User: The target is a bacterial KilA-N domain-containing protein.

Target sequence: MLSNLAGYGRSKQEVLKRAERRKSSELQGKKQDESYISLTEIARAHSEDAPGYVIQSWLRNGNTLAFLNLWEQENNPNYSEVGYAELSKRKKNASFTLTPKLWIDQTKAIGIVSKQGKNGGTFAHPMIACEFASWIAPEFKMQLLRLSLDKTKLR

Starting binder: MSKRKRRFYEAIAKAYAGLMGLVRKDDSLSEEEKQELADDFKDNAREYHRNMGAEEIFEEELGN

Computed backbone of the complex, before any changes:
């Protein structure tokens, strides 16, 4: 009886905490879907026929994975650093190919999403999309870097 | 401009809009700071699109 009352109160708190985490995750998910930018469309300016290969080349870059790791650590409470470490190890094998799906499945990443079907492709959080666009388009990278300098001079 | 290039500049404009959205949600900024920073991103986007011959797309996506 008394143990059940204490457990009941604890169980209620756990249920509420789980509901709060689930609600927060659902709201974050909706915001991500609405604001996420198509990497596939950005890549098409670089390769009209094979944007997926451009994205895979980006993922092969070690600085890319380091950037994604930092973003996921900062923004994703469910991120698997163990999965990241295992992929980093496998990446040393020249025949290994990292795809967006494998990245998402192994690390539980949320900064990149893969959508199936006719209107599908690879989509990313705005910050990650800007990193990708900067990797593809030097003029865009220079333009963003100018913002930092201009803001400093304005102050 | 080709349909694919148009989609590229639309995607870039949406990325800028996303950055502006992040600024507007940053609780560490005053409302004045939010507006100033969002305007800075918008001006940066306008300059980029103009320089690339895509200002029409900027106006459609981020105009006014």
């Amino acid at each position: 009886m008394l143990s059940n009352l204490a457990g009941y109160g604890r169980s209620k708190q756990e249920v509420l905490k789980r509901a709060e985490r689930r609600k927060s995750s659902e709201l974050q998910g909706k915001k991500q879907d609405e604001s996420y930018i198509s990497l596939t469309e950005i890549a098409r300016a670089h390769s009209e026929d094979a944007p997926g290969y451009v994205i895979q080349s980006w993922l092969r870059n070690g600085n890319t994975l380091a950037f994604l790791n930092l973003w996921e650590q900062e923004n994703n409470p469910n991120y698997s650093e163990v999965g990241y470490a295992e992929l980093s190890k496998r990446k040393k094998n020249a025949s290994f190919t990292l795809t967006p799906k494998l990245w998402i499945d192994q690390t539980k990443a949320i900064g990149i999403v893969s959508k199936q079907g006719k209107n599908g492709g690879t989509f990313a959080h705005p910050m990650i999309a800007c990193e990708f666009a900067s990797w593809i388009a030097p003029e865009f990278k220079m333009q963003l870097l100018r913002l930092s300098l201009d803001k400093t001079k304005l102050r | 401009m080709s349909k694919r290039k148009r989609r590229f500049y639309e995607a870039i404009a949406k990325a800028y809009a996303g950055l502006m959205g992040l600024v507007r949600k940053d609780d560490s900024l005053s409302e004045e700071e939010k507006q100033e920073l969002a305007d800075d991103f918008k001006d940066n986007a306008r300059e980029y699109h103009r320089n690339m011959g895509a200002e029409e797309i900027f106006e459609e996506e981020l105009g006014n």

Expert: All structures and binding effects here are computed predictions, not measurements.

User: What does aspartate in place of the binder's Glu47 do?

Expert: Predicted binding is reduced. Glu47, on helix 2, lies against the target's Gln143 and hydrogen-bonds to it. Aspartate keeps the charge but may be too short to reach, though the variant's placement is uncertain. The starting binder remains the template for further mutations.

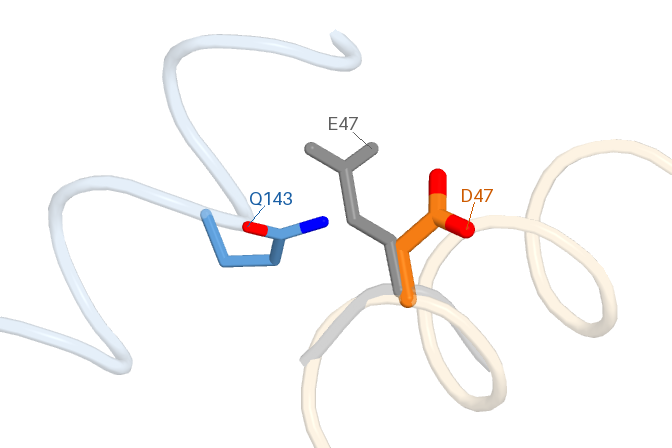
Aspartate (orange) in place of Glu47 (gray), beside target Gln143 (blue). Only one of the repeated predictions is pictured each time, with dashes for its possible hydrogen bonds; the text counts only contacts that most of the models share.

User: What about asparagine in place of Phe8, phenylalanine in place of Tyr16 and glutamine in place of Glu47?

Expert: Computed binding goes down sharply. On the template's helix 1, Phe8 covers target Ile42 and Ala45, while Tyr16 meets target Phe140 and Leu144. Polar asparagine plausibly suits that nonpolar surface poorly, but the variant has no reliable pose, and the three effects cannot be separated.

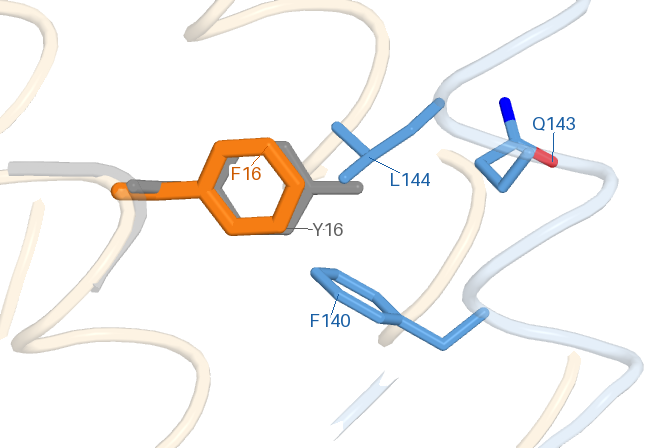
Phenylalanine in place of Tyr16, overlaid on the template's pose near target Phe140, Gln143 and Leu144.

User: And isoleucine in place of Asp40?

Expert: It is predicted to impair binding. Asp40, on helix 2, only grazes target Leu147, Lys151 and Leu154. An attraction to the lysine may be lost, but such faint contacts and an uncertain model leave the result unexplained.

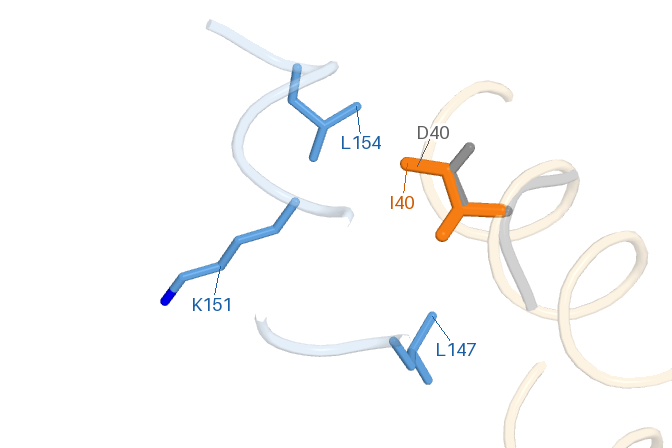
Isoleucine in place of Asp40, with target Leu147, Lys151 and Leu154.

User: Glutamate in place of Arg7, with phenylalanine in place of Tyr16?

Expert: The modelled interaction gets much weaker. Arg7, on helix 1, rests against target Glu41, which could repel a glutamate. Position 16 also loses its hydroxyl, and no dependable structure shows which matters more.

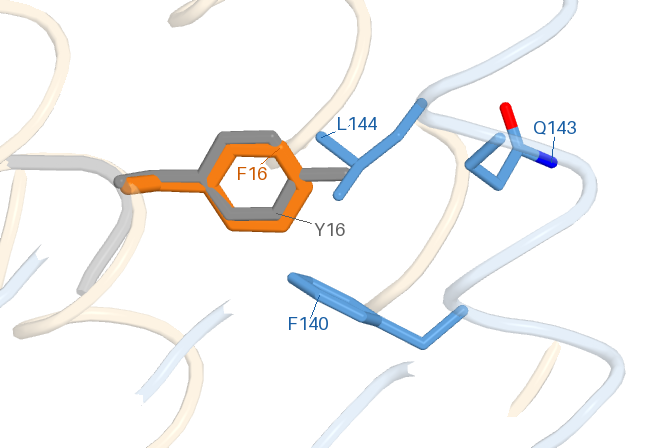
Phenylalanine in place of Tyr16, with target Phe140, Gln143 and Leu144.

User: How does leucine in place of Tyr48 fare?

Expert: Predicted binding is greatly reduced. Tyr48, on helix 2, spreads across target Glu139, Phe140 and Gln143. The smaller leucine probably cannot cover what the flat ring does, although its own contacts are uncertain.

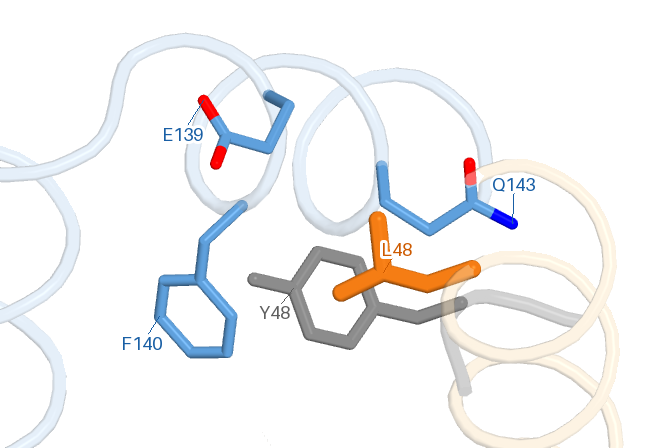
Leucine in place of Tyr48, with target Glu139, Phe140 and Gln143.

User: Asparagine in place of Arg4, plus tyrosine in place of Gly18?

Expert: This variant is predicted to bind far worse. On helix 1, Arg4 touches target Glu48 near the like-charged Arg44, and Gly18 just brushes target Pro126. Losing arginine's reach or crowding the proline could be responsible, but the binder cannot be placed with confidence.

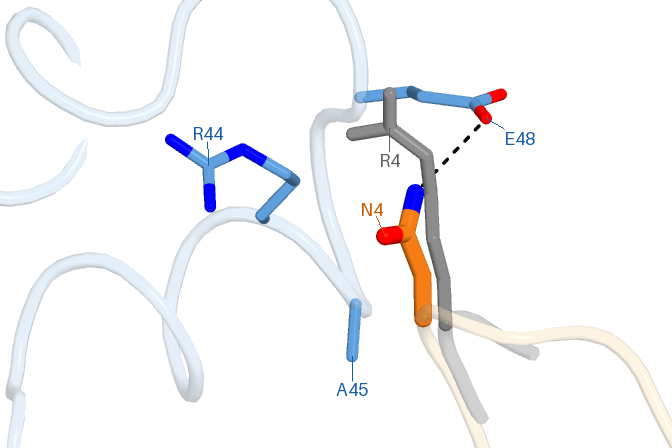
Asparagine in place of Arg4, with target Arg44, Ala45 and Glu48.

User: Lysine in place of Arg7, with phenylalanine in place of Tyr16?

Expert: Computed binding drops steeply, with no trustworthy pose. Position 7 stays positive beside target Glu41, so charge reversal cannot explain this trial. All three variants with Phe16 fare badly, which suggests the tyrosine hydroxyl matters, though none isolates it.

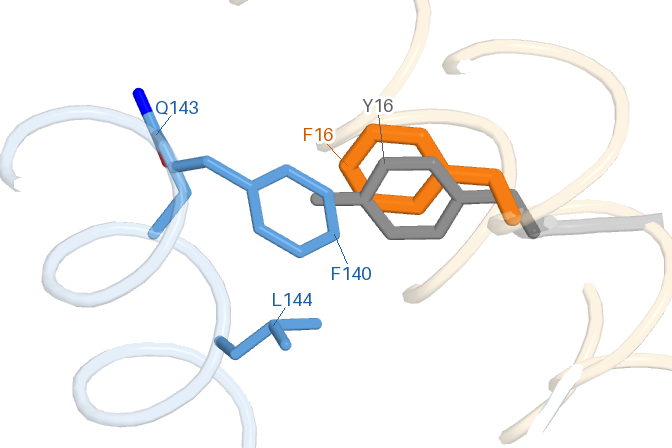
Phenylalanine in place of Tyr16, beside target Phe140, Gln143 and Leu144.

User: What about methionine in place of Arg7?

Expert: The modelled interaction gets weaker. Methionine gives up the contact with target Glu41 and only skims Ala45, while the binder's Ala15 loses its packing against target Ile37. A positive side chain seems to suit this spot, despite the target's nearby Arg44.

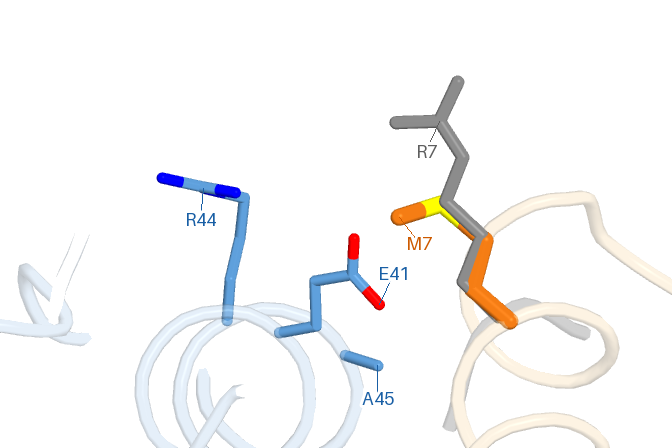
Methionine in place of Arg7, with target Glu41, Arg44 and Ala45.

User: Glycine in place of Ala11, asparagine in place of Glu47 and phenylalanine in place of Tyr48?

Expert: Together they are predicted to impair binding. Gly11 loses most of alanine's contact with target Ile42, and Asn47 loses the hydrogen bond to target Gln143. Phe48 keeps tyrosine's partners, so the other two mutations are likelier causes. A new salt bridge from binder Arg7 to target Glu48 apparently does not compensate.

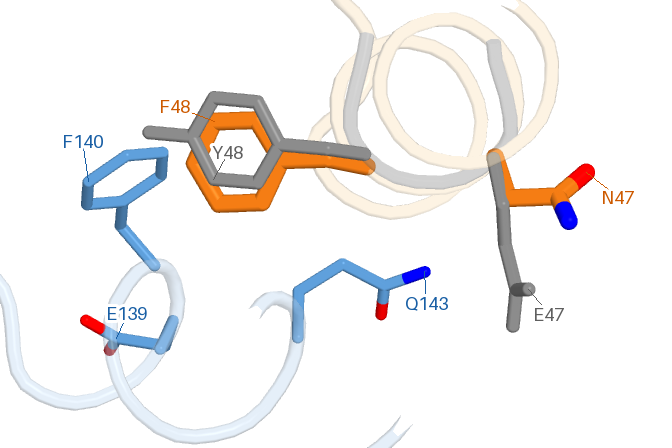
Phenylalanine in place of Tyr48 and asparagine in place of Glu47, with target Glu139, Phe140 and Gln143.

User: And leucine in place of Ala11?

Expert: Predicted binding is greatly improved. Alanine meets only target Ile42, whereas leucine reaches Glu41 too, probably filling spare room beside helix 1. Binder Phe8 adds contacts with target His46 and Ala137, and binder Arg4 trades its contact with target Glu48 for a hydrogen bond to the Ser47 backbone. This variant becomes the template.

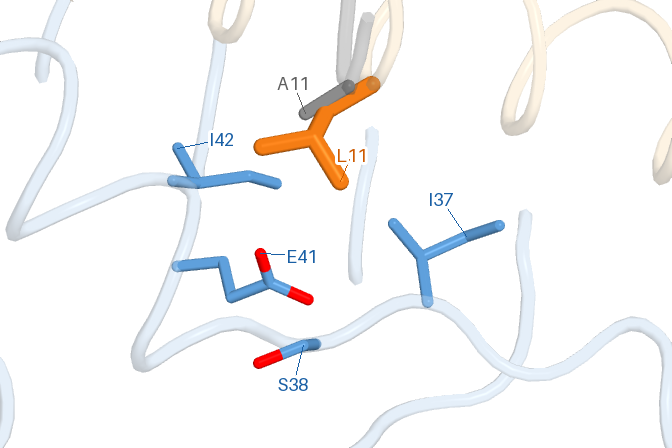
Leucine in place of Ala11, with target Ile37, Ser38, Glu41 and Ile42.

User: Lysine in place of Arg7, tryptophan in place of Ala15 and methionine in place of Gly18?

Expert: Computed binding goes down a long way. In this template, Arg7 forms a salt bridge with target Glu41, while Ala15 and Gly18 lightly touch target Pro126. Two bulky replacements may not fit there, though the model is too uncertain to show it.

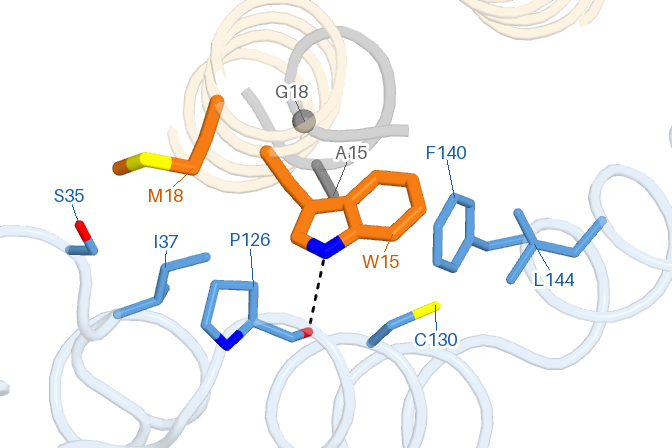
Tryptophan in place of Ala15 and methionine in place of Gly18, with target Ile37, Pro126 and Cys130.

User: Methionine in place of Phe8, with asparagine in place of Ala15?

Expert: The pair is predicted to bind much worse. It removes the ring lying against target Ile42, Ala45, His46 and Ala137, and puts a polar amide near target Ile37, Pro126 and Cys130. Either could spoil nonpolar packing, but the new arrangement is unresolved.

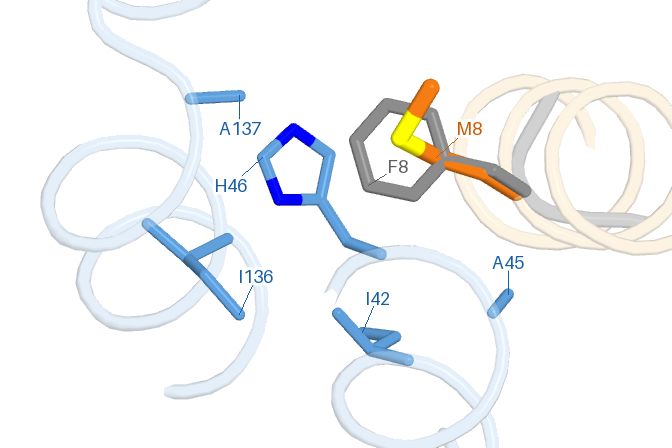
Methionine in place of Phe8, overlaid on the template's pose near target Ile42, Ala45, His46 and Ala137.

User: Serine in place of Gly18 and methionine in place of Glu47?

Expert: The modelled interaction gets far weaker. Serine gains a hydrogen bond to the backbone of target Ser35, but methionine touches target Gln143 without glutamate's hydrogen bond. Binder Asn44 also loses a hydrogen bond to Gln143, and binder Tyr16 and Leu19 lose target Leu144 and Cys130, respectively. These losses seem to outweigh the gains.

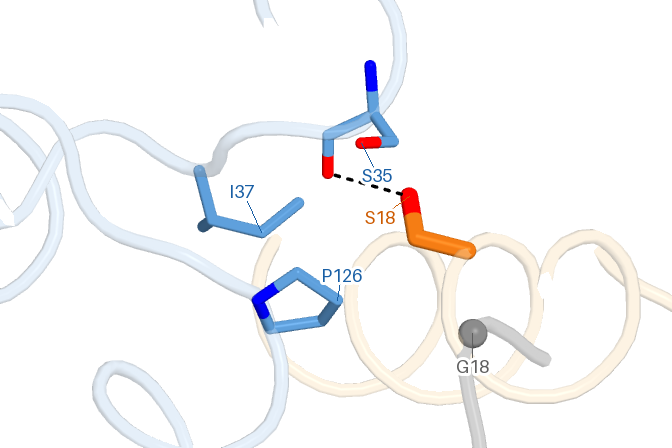
Serine in place of Gly18, with target Ser35, Ile37 and Pro126.

User: What does tyrosine in place of Leu19 do?

Expert: Predicted binding is sharply reduced. Leu19, on helix 1, nestles against target Pro126, Met127 and Cys130. A rigid ring with a polar tip may fit poorly there, although no reliable pose confirms this.

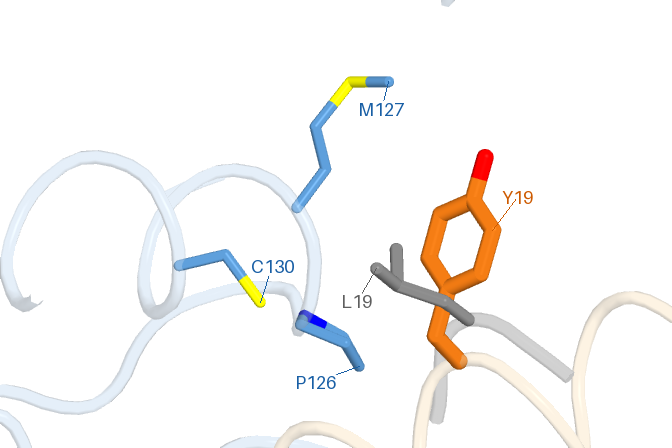
Tyrosine in place of Leu19, with target Pro126, Met127 and Cys130.

User: Methionine in place of Ile12, leucine in place of Ala15 and arginine in place of Leu37?

Expert: Computed binding goes up. Met12 keeps isoleucine's contact with target Phe140 and adds Ala133. Leu15 reaches target Pro126, Ala129, Cys130 and Phe140, while binder position 37 makes no lasting contact before or after. Added packing along helix 1 may explain the gain, despite some losses at binder Phe8, Tyr16 and Leu19. All three mutations enter the template.

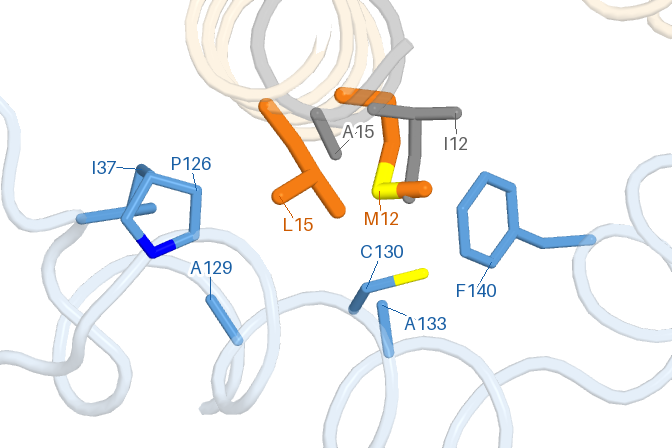
Leucine in place of Ala15 and methionine in place of Ile12, with target Pro126, Ala129, Cys130, Ala133 and Phe140.

User: Alanine in place of Leu15, with isoleucine in place of Phe41?

Expert: The modelled interaction gets stronger. Alanine gives up leucine's packing, yet binder Met12, Lys14 and Tyr16 gain contacts with target Ile42, Ile37 and Leu144, respectively. Ile41, on helix 2, touches target Leu147 as phenylalanine does. The smaller side chains may let their neighbours settle closer, though neither is tested alone. Both join the template.

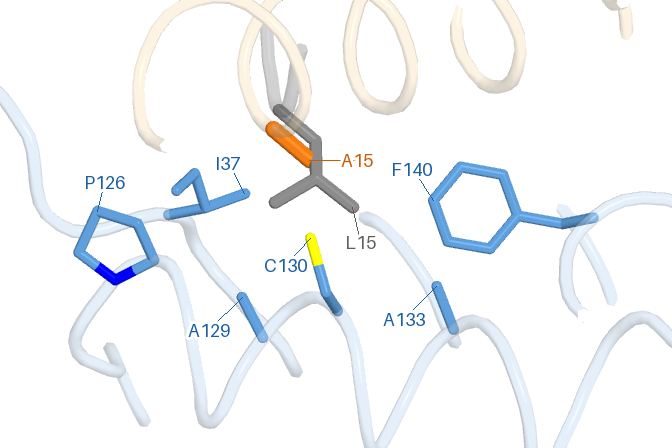
Alanine in place of Leu15, with target Ile37, Pro126, Cys130 and Phe140.

User: And glutamine in place of Lys14?

Expert: Predicted binding is essentially unchanged. Contact with target Ile37 fades, while binder Arg4 gains a salt bridge to target Glu48. The changes may cancel, or both may be minor. The template keeps Lys14.

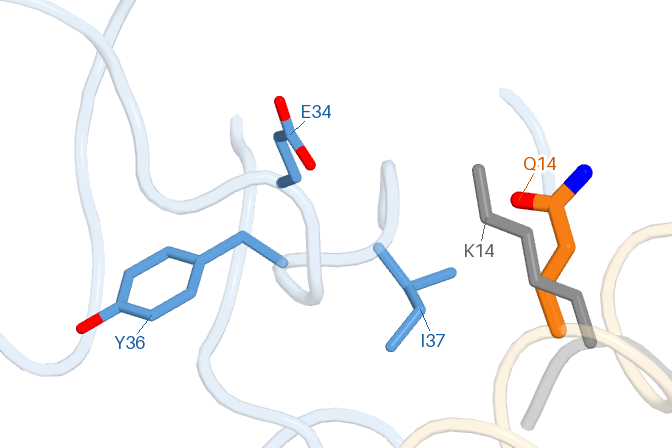
Glutamine in place of Lys14, with target Glu34, Tyr36 and Ile37.

User: Arginine in place of Ala15 and phenylalanine in place of Ile41?

Expert: Computed binding falls heavily, and the pose is uncertain. Earlier templates accommodate Phe41, so suspicion falls on arginine, which brings bulk and charge to the nonpolar patch around target Ile37 and Cys130.

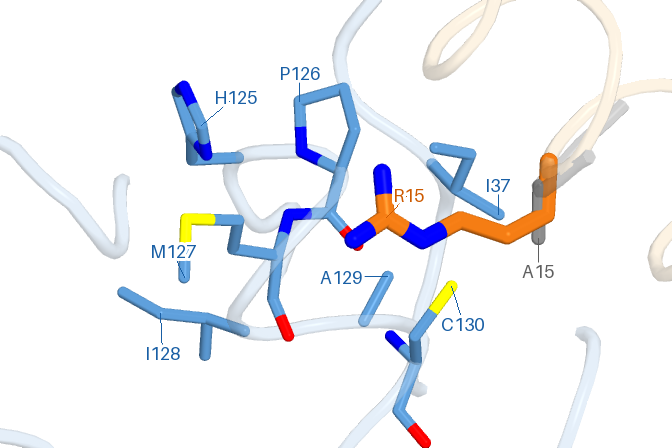
Arginine in place of Ala15, overlaid on the template's pose near target Ile37, Pro126 and Cys130.

User: Tyrosine in place of Arg7, with methionine in place of Leu19?

Expert: This variant is predicted to bind worse. Tyrosine replaces the salt bridge to target Glu41 with a hydrogen bond. Met19 keeps target Cys130 and adds Leu144, but binder Ile41 loses target Leu147. Lost charge would fit the earlier Met7 result, though either mutation could contribute.

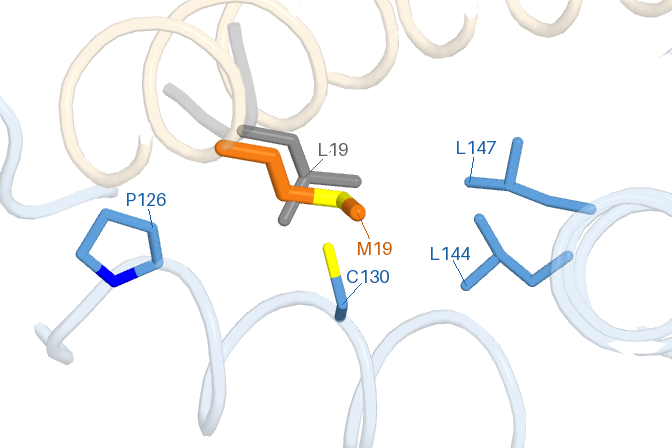
Methionine in place of Leu19, with target Pro126, Cys130, Leu144 and Leu147.

User: Which design is best overall, and what does this target want?

Expert: The current template, which differs from the start by Leu11, Met12, Arg37 and Ile41, ranks highest and is predicted to bind far better than the start.

Its sequence: MSKRKRRFYELMAKAYAGLMGLVRKDDSLSEEEKQERADDIKDNAREYHRNMGAEEIFEEELGN

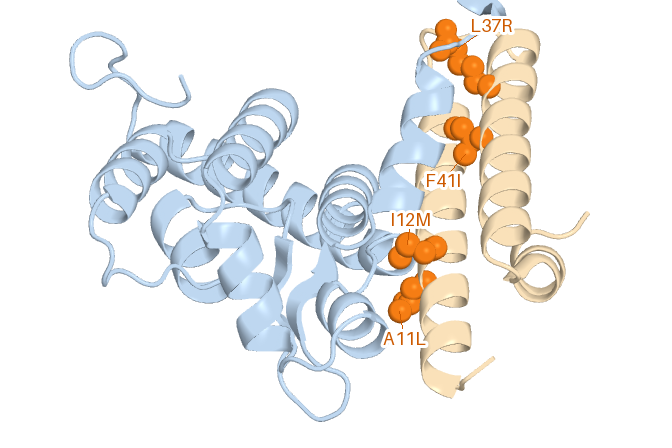
The whole final complex, with the target pale blue, the binder pale orange and side chains that differ from the start as orange spheres.

The predictions favor a largely nonpolar face on binder helix 1. Leucine at 11, against target Glu41 and Ile42, is the clearest gain. Around it, the best design has aromatic Phe8 by target Ile42 and His46, Met12 and Tyr16 on target Phe140, and aliphatic Leu19 on target Cys130. Arginine at 7 supplies a positive partner for target Glu41.

On helix 2, they favor hydrogen bonds from Asn44 and Glu47 to target Gln143, an aromatic ring at 48 over target Glu139 and Phe140, and a nonpolar residue at 41 against target Leu147.

They disfavor shortening the binder's Glu47, removing the ring at 48, putting tyrosine at 19, or making Arg7 or Asp40 nonpolar. On the less direct evidence of combined mutations, they also favor keeping Tyr16's hydroxyl and leaving positions 15 and 18 as small as alanine and glycine.